Researcher: The target is antibiotic biosynthesis monooxygenase from Acetobacteraceae: MMSEPVYLTAIIEVAPQHADQADRAMQDCIAHSRKEKACQRYFIYRDLEKPGRFVANEIWASSEGLDAHSASPHFQALIATLKTLSAKIEIMKVSPIEPQA

The starting nanobody, numbered sequentially along the chain, is: QVQLQESGGGSVQPGGSLTLSCAASGYTISDYANGWFRQAPGKENEGVAAIIAISDFTTYADSVKGRFTISRDNAKDTVYLRMNSLKPEDTAIYYCASIRVNLRLVRIDEYWGQGTQVTVSS

Predicted structure:
Amino acid sequence: MMSEPVYLTAIIEVAPQHADQADRAMQDCIAHSRKEKACQRYFIYRDLEKPGRFVANEIWASSEGLDAHSASPHFQALIATLKTLSAKIEIMKVSPIEPQA
Amino acid sequence: QVQLQESGGGSVQPGGSLTLSCAASGYTISDYANGWFRQAPGKENEGVAAIIAISDFTTYADSVKGRFTISRDNAKDTVYLRMNSLKPEDTAIYYCASIRVNLRLVRIDEYWGQGTQVTVSS
Repeated sequence: MMSEPVYLTAIIEVAPQHADQADRAMQDCIAHSRKEKACQRYFIYRDLEKPGRFVANEIWASSEGLDAHSASPHFQALIATLKTLSAKIEIMKVSPIEPQA
Repeated sequence: QVQLQESGGGSVQPGGSLTLSCAASGYTISDYANGWFRQAPGKENEGVAAIIAISDFTTYADSVKGRFTISRDNAKDTVYLRMNSLKPEDTAIYYCASIRVNLRLVRIDEYWGQGTQVTVSS
């Protein structure tokens, strides 16, 4: 009956000259995403050695919550901005590796 | 069957204006982010402008900001690019594209038109 959390990791790359614009678009998306009821974790990290490379780690309470996020204006704005910057985007559904009890 | 068809390209003198249209069929454009991209001879494809699916948020490449305007008419499933103050460096094949990301399915749907030529020369 209960939905399982969904874990996402994304790798986003833009040319270094576009890094600041991508960063600003991500800041807006982060702020709005964290307000969504289903959002359990939403972080985007800058790769400190590769300007313009970013890694997102997200946890959503359910598949339905992730659907709502995918349809949201802030997510769509980020995607539109990244595509205009010719970003390469790789998205992965992942699961945590847990230690044995 | 999804199709995008650009129109409105042509030749103009510097300082002129053109409006490009992109008519969509086989899907509803209001479910997608829509954008314009261009490729000049010998150069890579670059993004020009985009407008998102559920609002009028727009974004532009720095090189066209203030001169180009993207818009859409959801009733006609058509996206427009109004280009003012055209410069020779705007000469390119212009492509429209529709993009939707489905995070649950880890799927990026992209549809592209065939392109329309814009030439800006004296």

Modeller: All structures and binding effects here are computational predictions, with no experimental measurements behind them.

Researcher: Binder T59, in CDR2, only grazes target Q21, A80, T81 and T84. Does predicted binding rise after T59S?

Modeller: No, it stays about flat, so the starting design remains the current lead. Serine still brushes target Q21, T81 and T84. It keeps the hydroxyl, and the lost methyl group probably contributes little at such a loose contact.

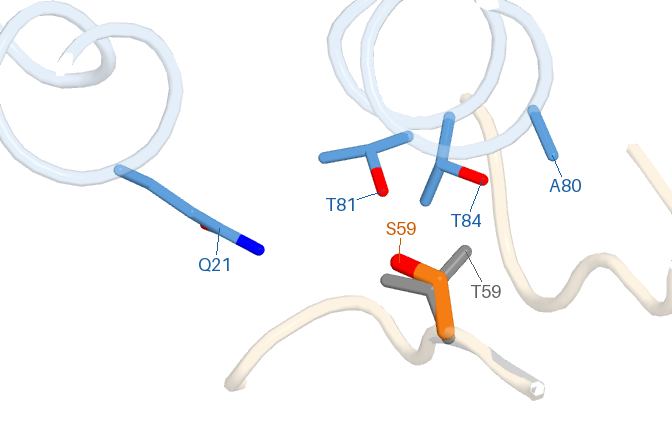
Binder change T59S beside target Q21, A80, T81 and T84, with the old side chain gray, the new one orange and target residues blue. In every panel, a dashed line is a polar contact in that particular model; the text counts only contacts that most of the models share.

Researcher: Binder I54 in CDR2 rests against target S72 and P73, and V106 in CDR3 against the strand residues I91 and K93. Are I54R and V106G together tolerated without loss of predicted affinity?

Modeller: No, predicted affinity is lost. The arginine finds no stable partner, the glycine only skims target I91, and binder I52 loses target A77. Both changes remove hydrophobic contact, so either could be responsible.

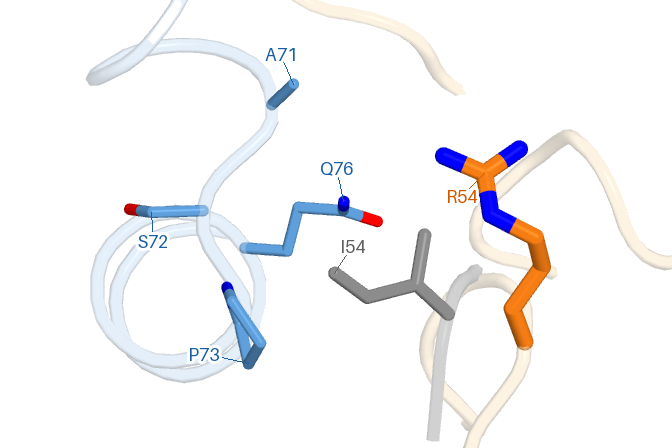
Binder change I54R with target A71, S72, P73 and Q76.

Researcher: Binder I52 in CDR2 touches target P73, Q76 and A77. R104 in CDR3 touches target S63, forms a salt bridge with D67 and has a backbone hydrogen bond to K93. With I52N and R104Y, does the modelled binder attach better?

Modeller: No, it is predicted to attach far less well. The complex has no reliable arrangement, so there are no new contacts to interpret, and the two changes cannot be separated.

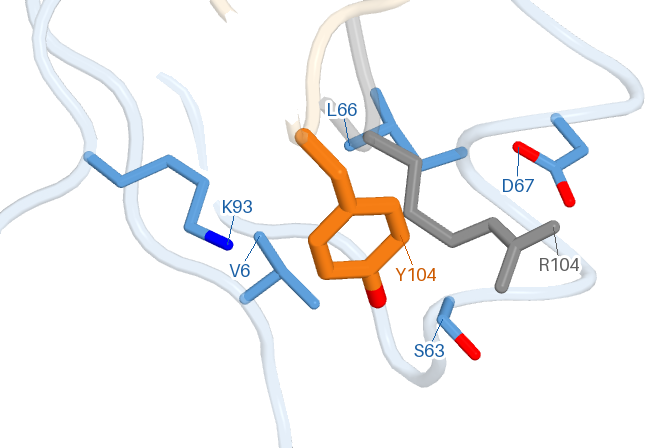
Binder change R104Y with target V6, S63, L66, D67 and K93.

Researcher: Binder F57 in CDR2 lies against A77 on a target helix. Does F57L bring stronger predicted binding than the current lead?

Modeller: No, predicted binding weakens. Leucine makes no lasting contact and binder I54 loses target P73, although framework G47 gains a backbone hydrogen bond with target T84. An aromatic ring probably reaches and covers the small alanine better than leucine can.

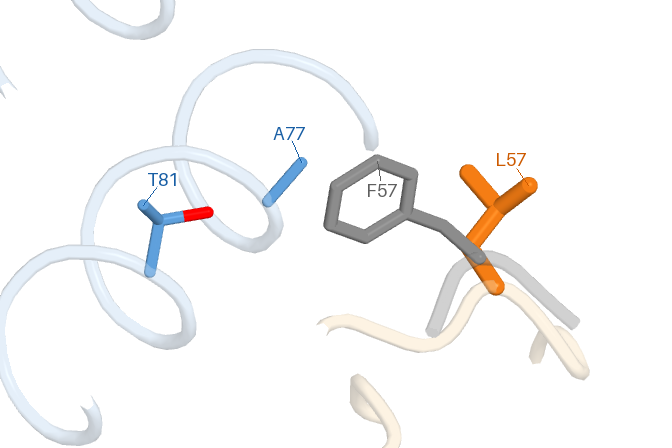
Binder change F57L with target A77 and T81.

Researcher: Binder A33 in CDR1 hardly reaches target A80, while F57 meets target A77. Does predicted binding rise after A33I and F57Y?

Modeller: Yes, it rises, and this variant becomes the current lead. Isoleucine contacts target Q76, I79 and A80, and tyrosine keeps A77. Binder N45 gains a backbone hydrogen bond to target S86 and binder T59 settles against A80, while binder I52 loses A77. Filling space beside the helix is a plausible benefit, though the gain belongs to the pair.

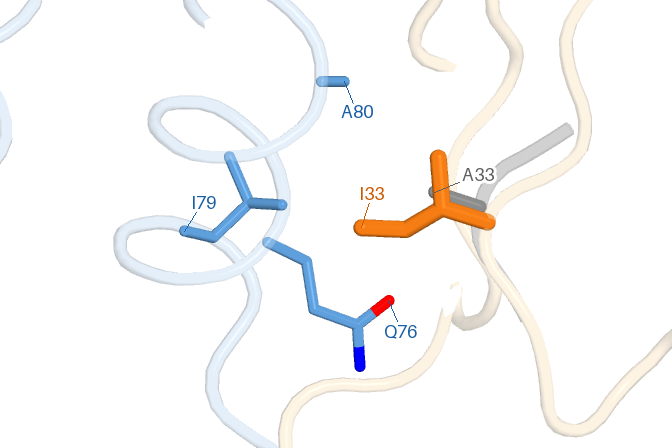
Binder change A33I with target Q76, I79 and A80.

Researcher: Binder I52 now touches target Q76, and V106 touches target I91 and K93. Are I52A and V106A tolerated without loss of predicted affinity?

Modeller: Yes, predicted affinity even improves, making this the current lead. Both alanines keep those contacts, and A106 adds target M92. Binder T59 gains target T81, and binder A53 trades its backbone hydrogen bond to Q76 for packing. Binder I33 loses Q76, and N45 loses its bond to S86. Smaller side chains may let the loops seat more closely, but neither change is isolated.

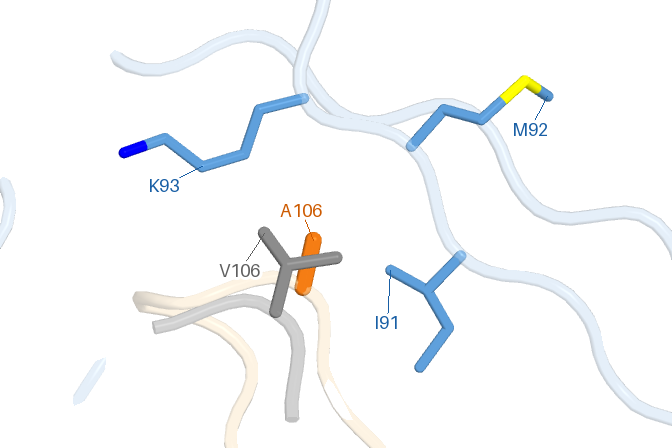
Binder change V106A with target I91, M92 and K93.

Researcher: Binder A53 in CDR2 sits against target Q76, and A106 against target I91, M92 and K93. Is the binder expected to attach better with A53Y and A106D?

Modeller: No, it is expected to attach less well. Yet tyrosine hydrogen-bonds to target Q76, and aspartate forms a salt bridge with K93 and a hydrogen bond to its backbone. Other contacts appear too, though binder R104 loses target S63. The contacts do not explain the drop; stripping water from a charge beside hydrophobic I91 is one possible cost.

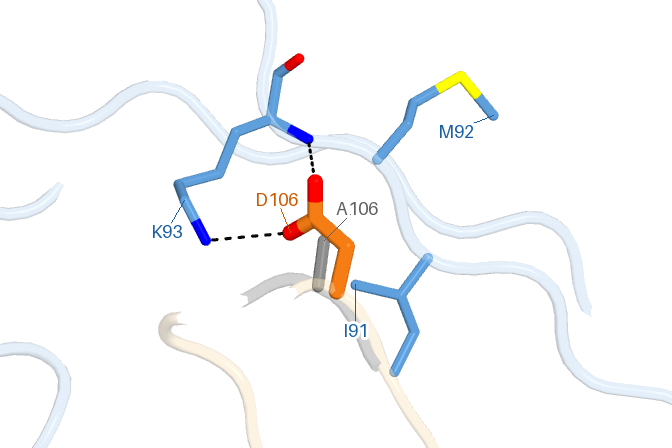
Binder change A106D with target I91, M92 and K93.

Researcher: Binder Y57 covers target A77, and I99 in CDR3 leans on target K83. Do Y57W and I99L bring stronger predicted binding than the current lead?

Modeller: No, predicted binding weakens. Tryptophan reaches target A80 as well as A77, and leucine keeps K83. However, binder G47 loses a backbone hydrogen bond to target S86, and binder T59 loses T81. The larger ring or the differently branched leucine may nudge these neighbours away.

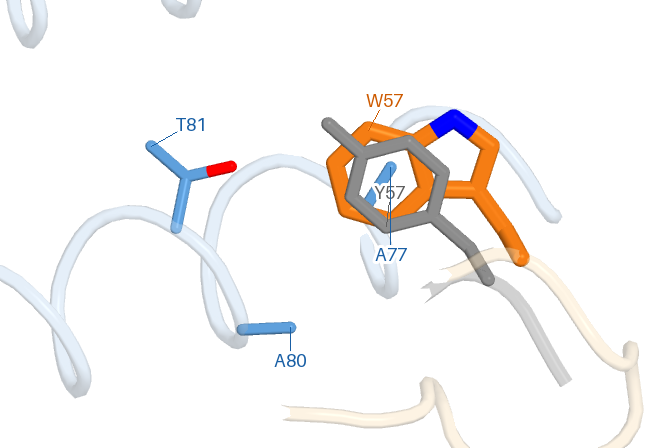
Binder change Y57W with target A77, A80 and T81.

Researcher: Binder A106 lies along target I91, M92 and K93. Does predicted binding rise after A106M alone?

Modeller: No, it falls. Methionine keeps those contacts and extends to target L8, but binder L103 loses L8 and binder R104 loses S63. The long side chain seems to compete with its own loop, which suggests that space at 106 is limited.

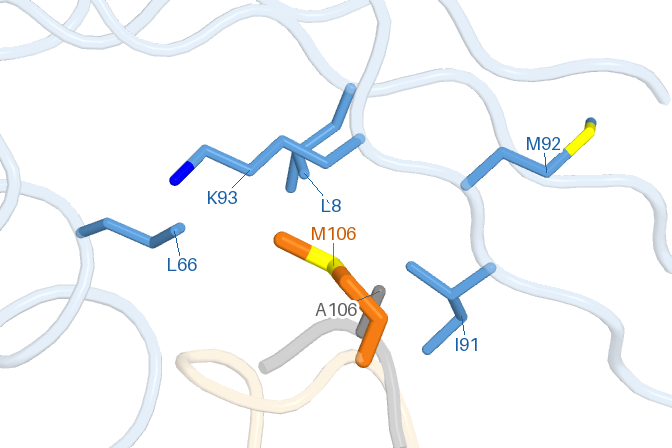
Binder change A106M with target L8, L66, I91, M92 and K93.

Researcher: In the current lead, binder I54 touches target A71. Is I54L tolerated without loss of predicted affinity?

Modeller: Yes, predicted affinity is about unchanged, and the lead keeps isoleucine. Leucine touches the same alanine, so this small contact appears indifferent to where the side chain branches.

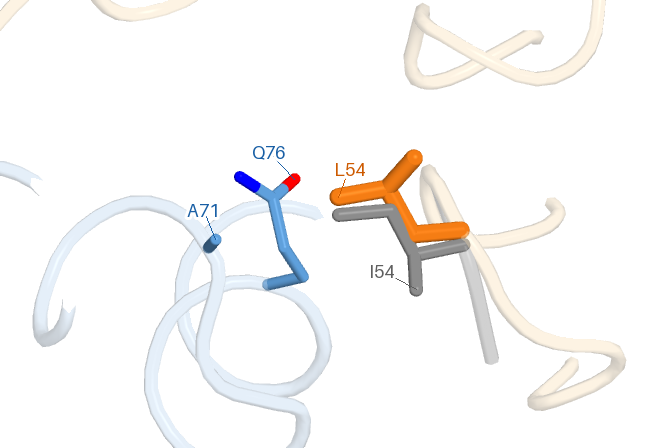
Binder change I54L with target A71 and Q76.

Researcher: Binder L103 in CDR3 nestles among target L8, L66, S70, F75 and I91, with A106 nearby on I91, M92 and K93. Does the modelled binder attach better with L103Q and A106F?

Modeller: No, it is predicted to attach less well. Glutamine hydrogen-bonds to target S70 and keeps L66, but gives up L8, F75 and I91. Phenylalanine spreads to target V6, L8 and L66 and leaves M92. Binder T59 gains target T84, but V101 loses I79, and R104 loses S63 and the D67 salt bridge. A polar group in a greasy pocket and crowding at 106 could both contribute.

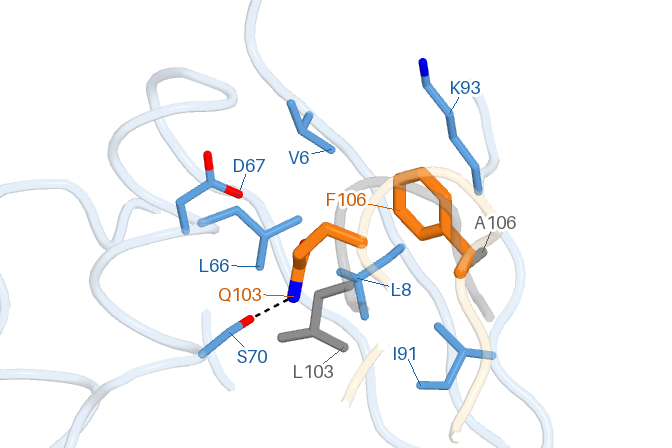
Binder changes L103Q and A106F with target V6, L8, L66, D67, S70, I91 and K93.

Researcher: Binder R104 touches target S63, pairs with D67 and has a backbone hydrogen bond to K93. Does R104H bring stronger predicted binding?

Modeller: No, predicted binding roughly matches the current lead, which keeps arginine. Histidine retains target S63 and the backbone bond to K93 but forms no salt bridge. That charge pair therefore seems dispensable, perhaps because water competes for it.

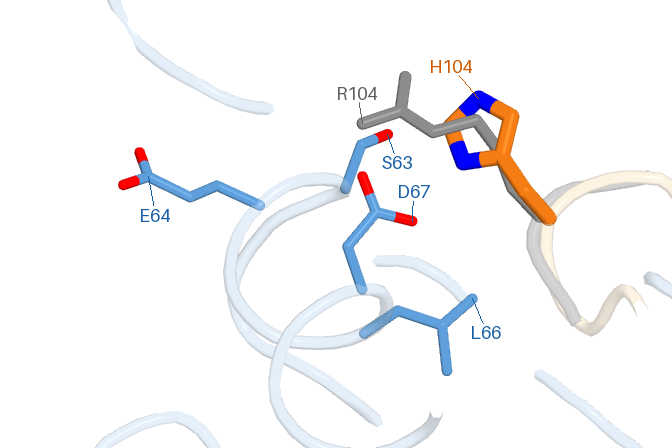
Binder change R104H with target S63, E64, L66 and D67.

Researcher: Binder A52 touches target Q76, and Y57 touches target A77. Does predicted binding rise after A52R and Y57D?

Modeller: No, it falls sharply. Arginine reaches target A77, while aspartate has no steady partner. Binder A53 loses target Q76 and binder T59 loses A80 and T81, although N45 regains its bond to S86. Charges probably suit this alanine-rich helix face poorly, and the ring at 57 is gone too, so the causes are entangled.

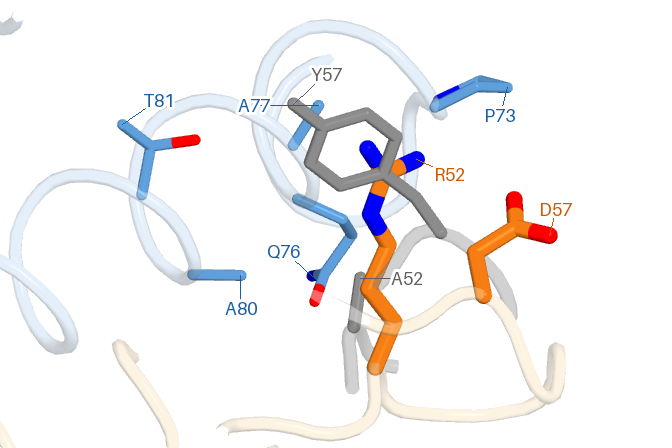
Binder changes A52R and Y57D with target P73, Q76, A77, A80 and T81.

Researcher: Binder A50 in CDR2 rests on target A80. Is A50N tolerated without loss of predicted affinity?

Modeller: Yes, and predicted affinity improves, so this variant becomes the current lead. Asparagine keeps target A80 and hydrogen-bonds to T84. Binder T59 gives up A80 and also bonds to T84. The short amide probably helps by supplying a partner for the threonine hydroxyl while preserving its own packing.

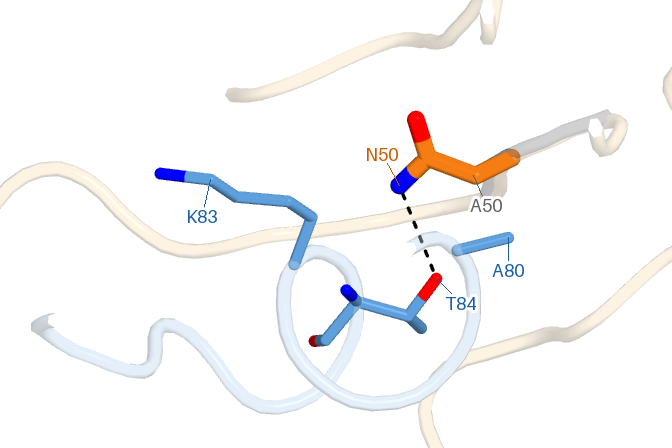
Binder change A50N with target A80, K83 and T84.

Researcher: Binder I54 now only brushes target A71 and Q76, while L103 contacts target L66, S70, F75 and I91. Is the binder expected to attach better with I54V and L103I?

Modeller: No, it is expected to attach about as before, and neither change is kept. Valine stays just as peripheral. Isoleucine exchanges target F75 for L8, and binder A106 loses M92. The pocket appears to accept either of these similarly sized hydrophobic residues.

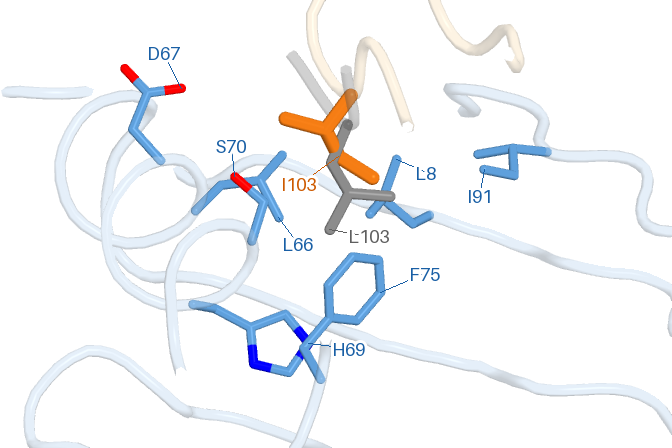
Binder change L103I with target L8, L66, D67, H69, S70, F75 and I91.

Researcher: Binder I108 in CDR3 lies against the target's strand residues I89 and I91. Does I108L bring stronger predicted binding?

Modeller: No, predicted binding is level with the current lead, so isoleucine stays. Leucine keeps target I89 and loses I91. Hydrophobic cover of I89 may be enough here.

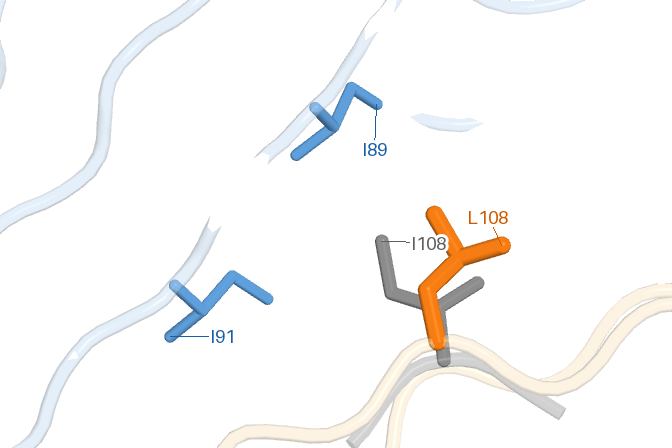
Binder change I108L with target I89 and I91.

Researcher: Binder I33 contacts target I79 and A80. R104 contacts target S63 and D67, with its salt bridge to D67 and backbone bond to K93. Does predicted binding rise after I33V and R104K?

Modeller: No, it stays about flat, and the current lead stands. Valine keeps target I79 and A80. Lysine preserves the salt bridge and backbone bond, and hydrogen-bonds to S63. Each replacement retains the original chemistry, which likely explains the tie.

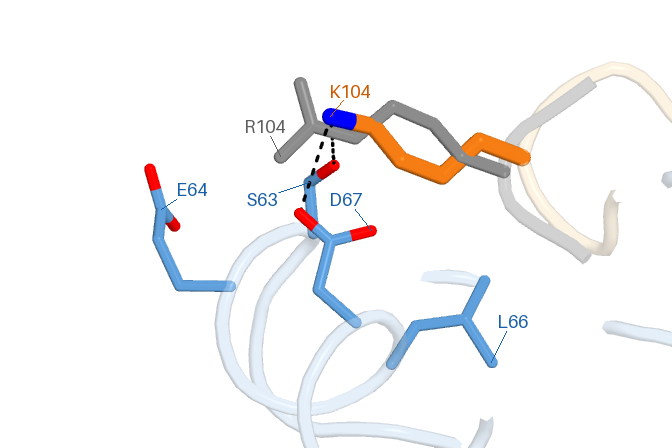
Binder change R104K with target S63, E64, L66 and D67.

Researcher: Binder A53 sits against target Q76. Is A53S tolerated without loss of predicted affinity?

Modeller: Yes, predicted affinity is essentially unchanged, and alanine stays. Serine hydrogen-bonds to target Q76, while binder I33 regains Q76 and binder T59 regains A80. These additions bring no evident benefit, possibly because the new bond merely replaces bonds to water.

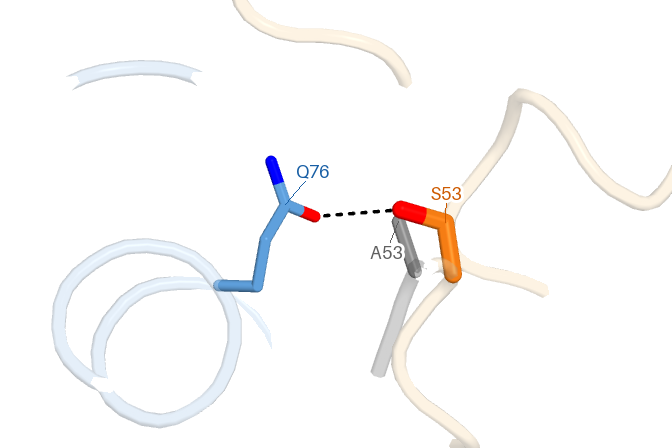
Binder change A53S with target Q76.

Researcher: Which design is best overall?

Modeller: The one carrying A33I, A50N, I52A, F57Y and V106A, which has a confidently modelled interface and is predicted to bind far better than the start: QVQLQESGGGSVQPGGSLTLSCAASGYTISDYINGWFRQAPGKENEGVANIAAISDYTTYADSVKGRFTISRDNAKDTVYLRMNSLKPEDTAIYYCASIRVNLRLARIDEYWGQGTQVTVSS

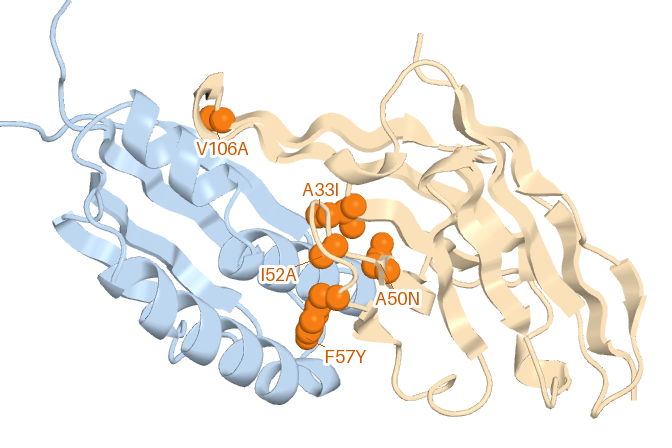
The whole final complex, with the target pale blue, the binder pale orange and side chains that differ from the start as orange spheres.

Researcher: What does this target want from a binder?

Modeller: The predictions favor close, mostly uncharged cover of the target's helix from F75 to T84. That means binder isoleucine or valine at 33 against I79 and A80, small residues at 52 and 53 beside Q76, and tyrosine or phenylalanine at 57 over A77. Asparagine at 50, the only gain from a lone change, joins binder T59 in bonding to target T84.

In CDR3 they favor leucine or isoleucine at 103 in the pocket around target L66 and I91, alanine at 106 against the strand, and leucine or isoleucine at 108 against I89. Binder 104 accepts arginine, lysine or histidine, each keeping the backbone bond to target K93. Binder V101 covers target F75 and I79, while F37, I99 and E110 meet K83, though their individual worth is untested.

The predictions argue against leucine at 57 and bulk at 106. Less certainly, since these came in pairs, they disfavor charges at 52, 54, 57 or 106 and a polar residue at 103. Above all, they discourage adding a contact at the cost of those its neighbours already make.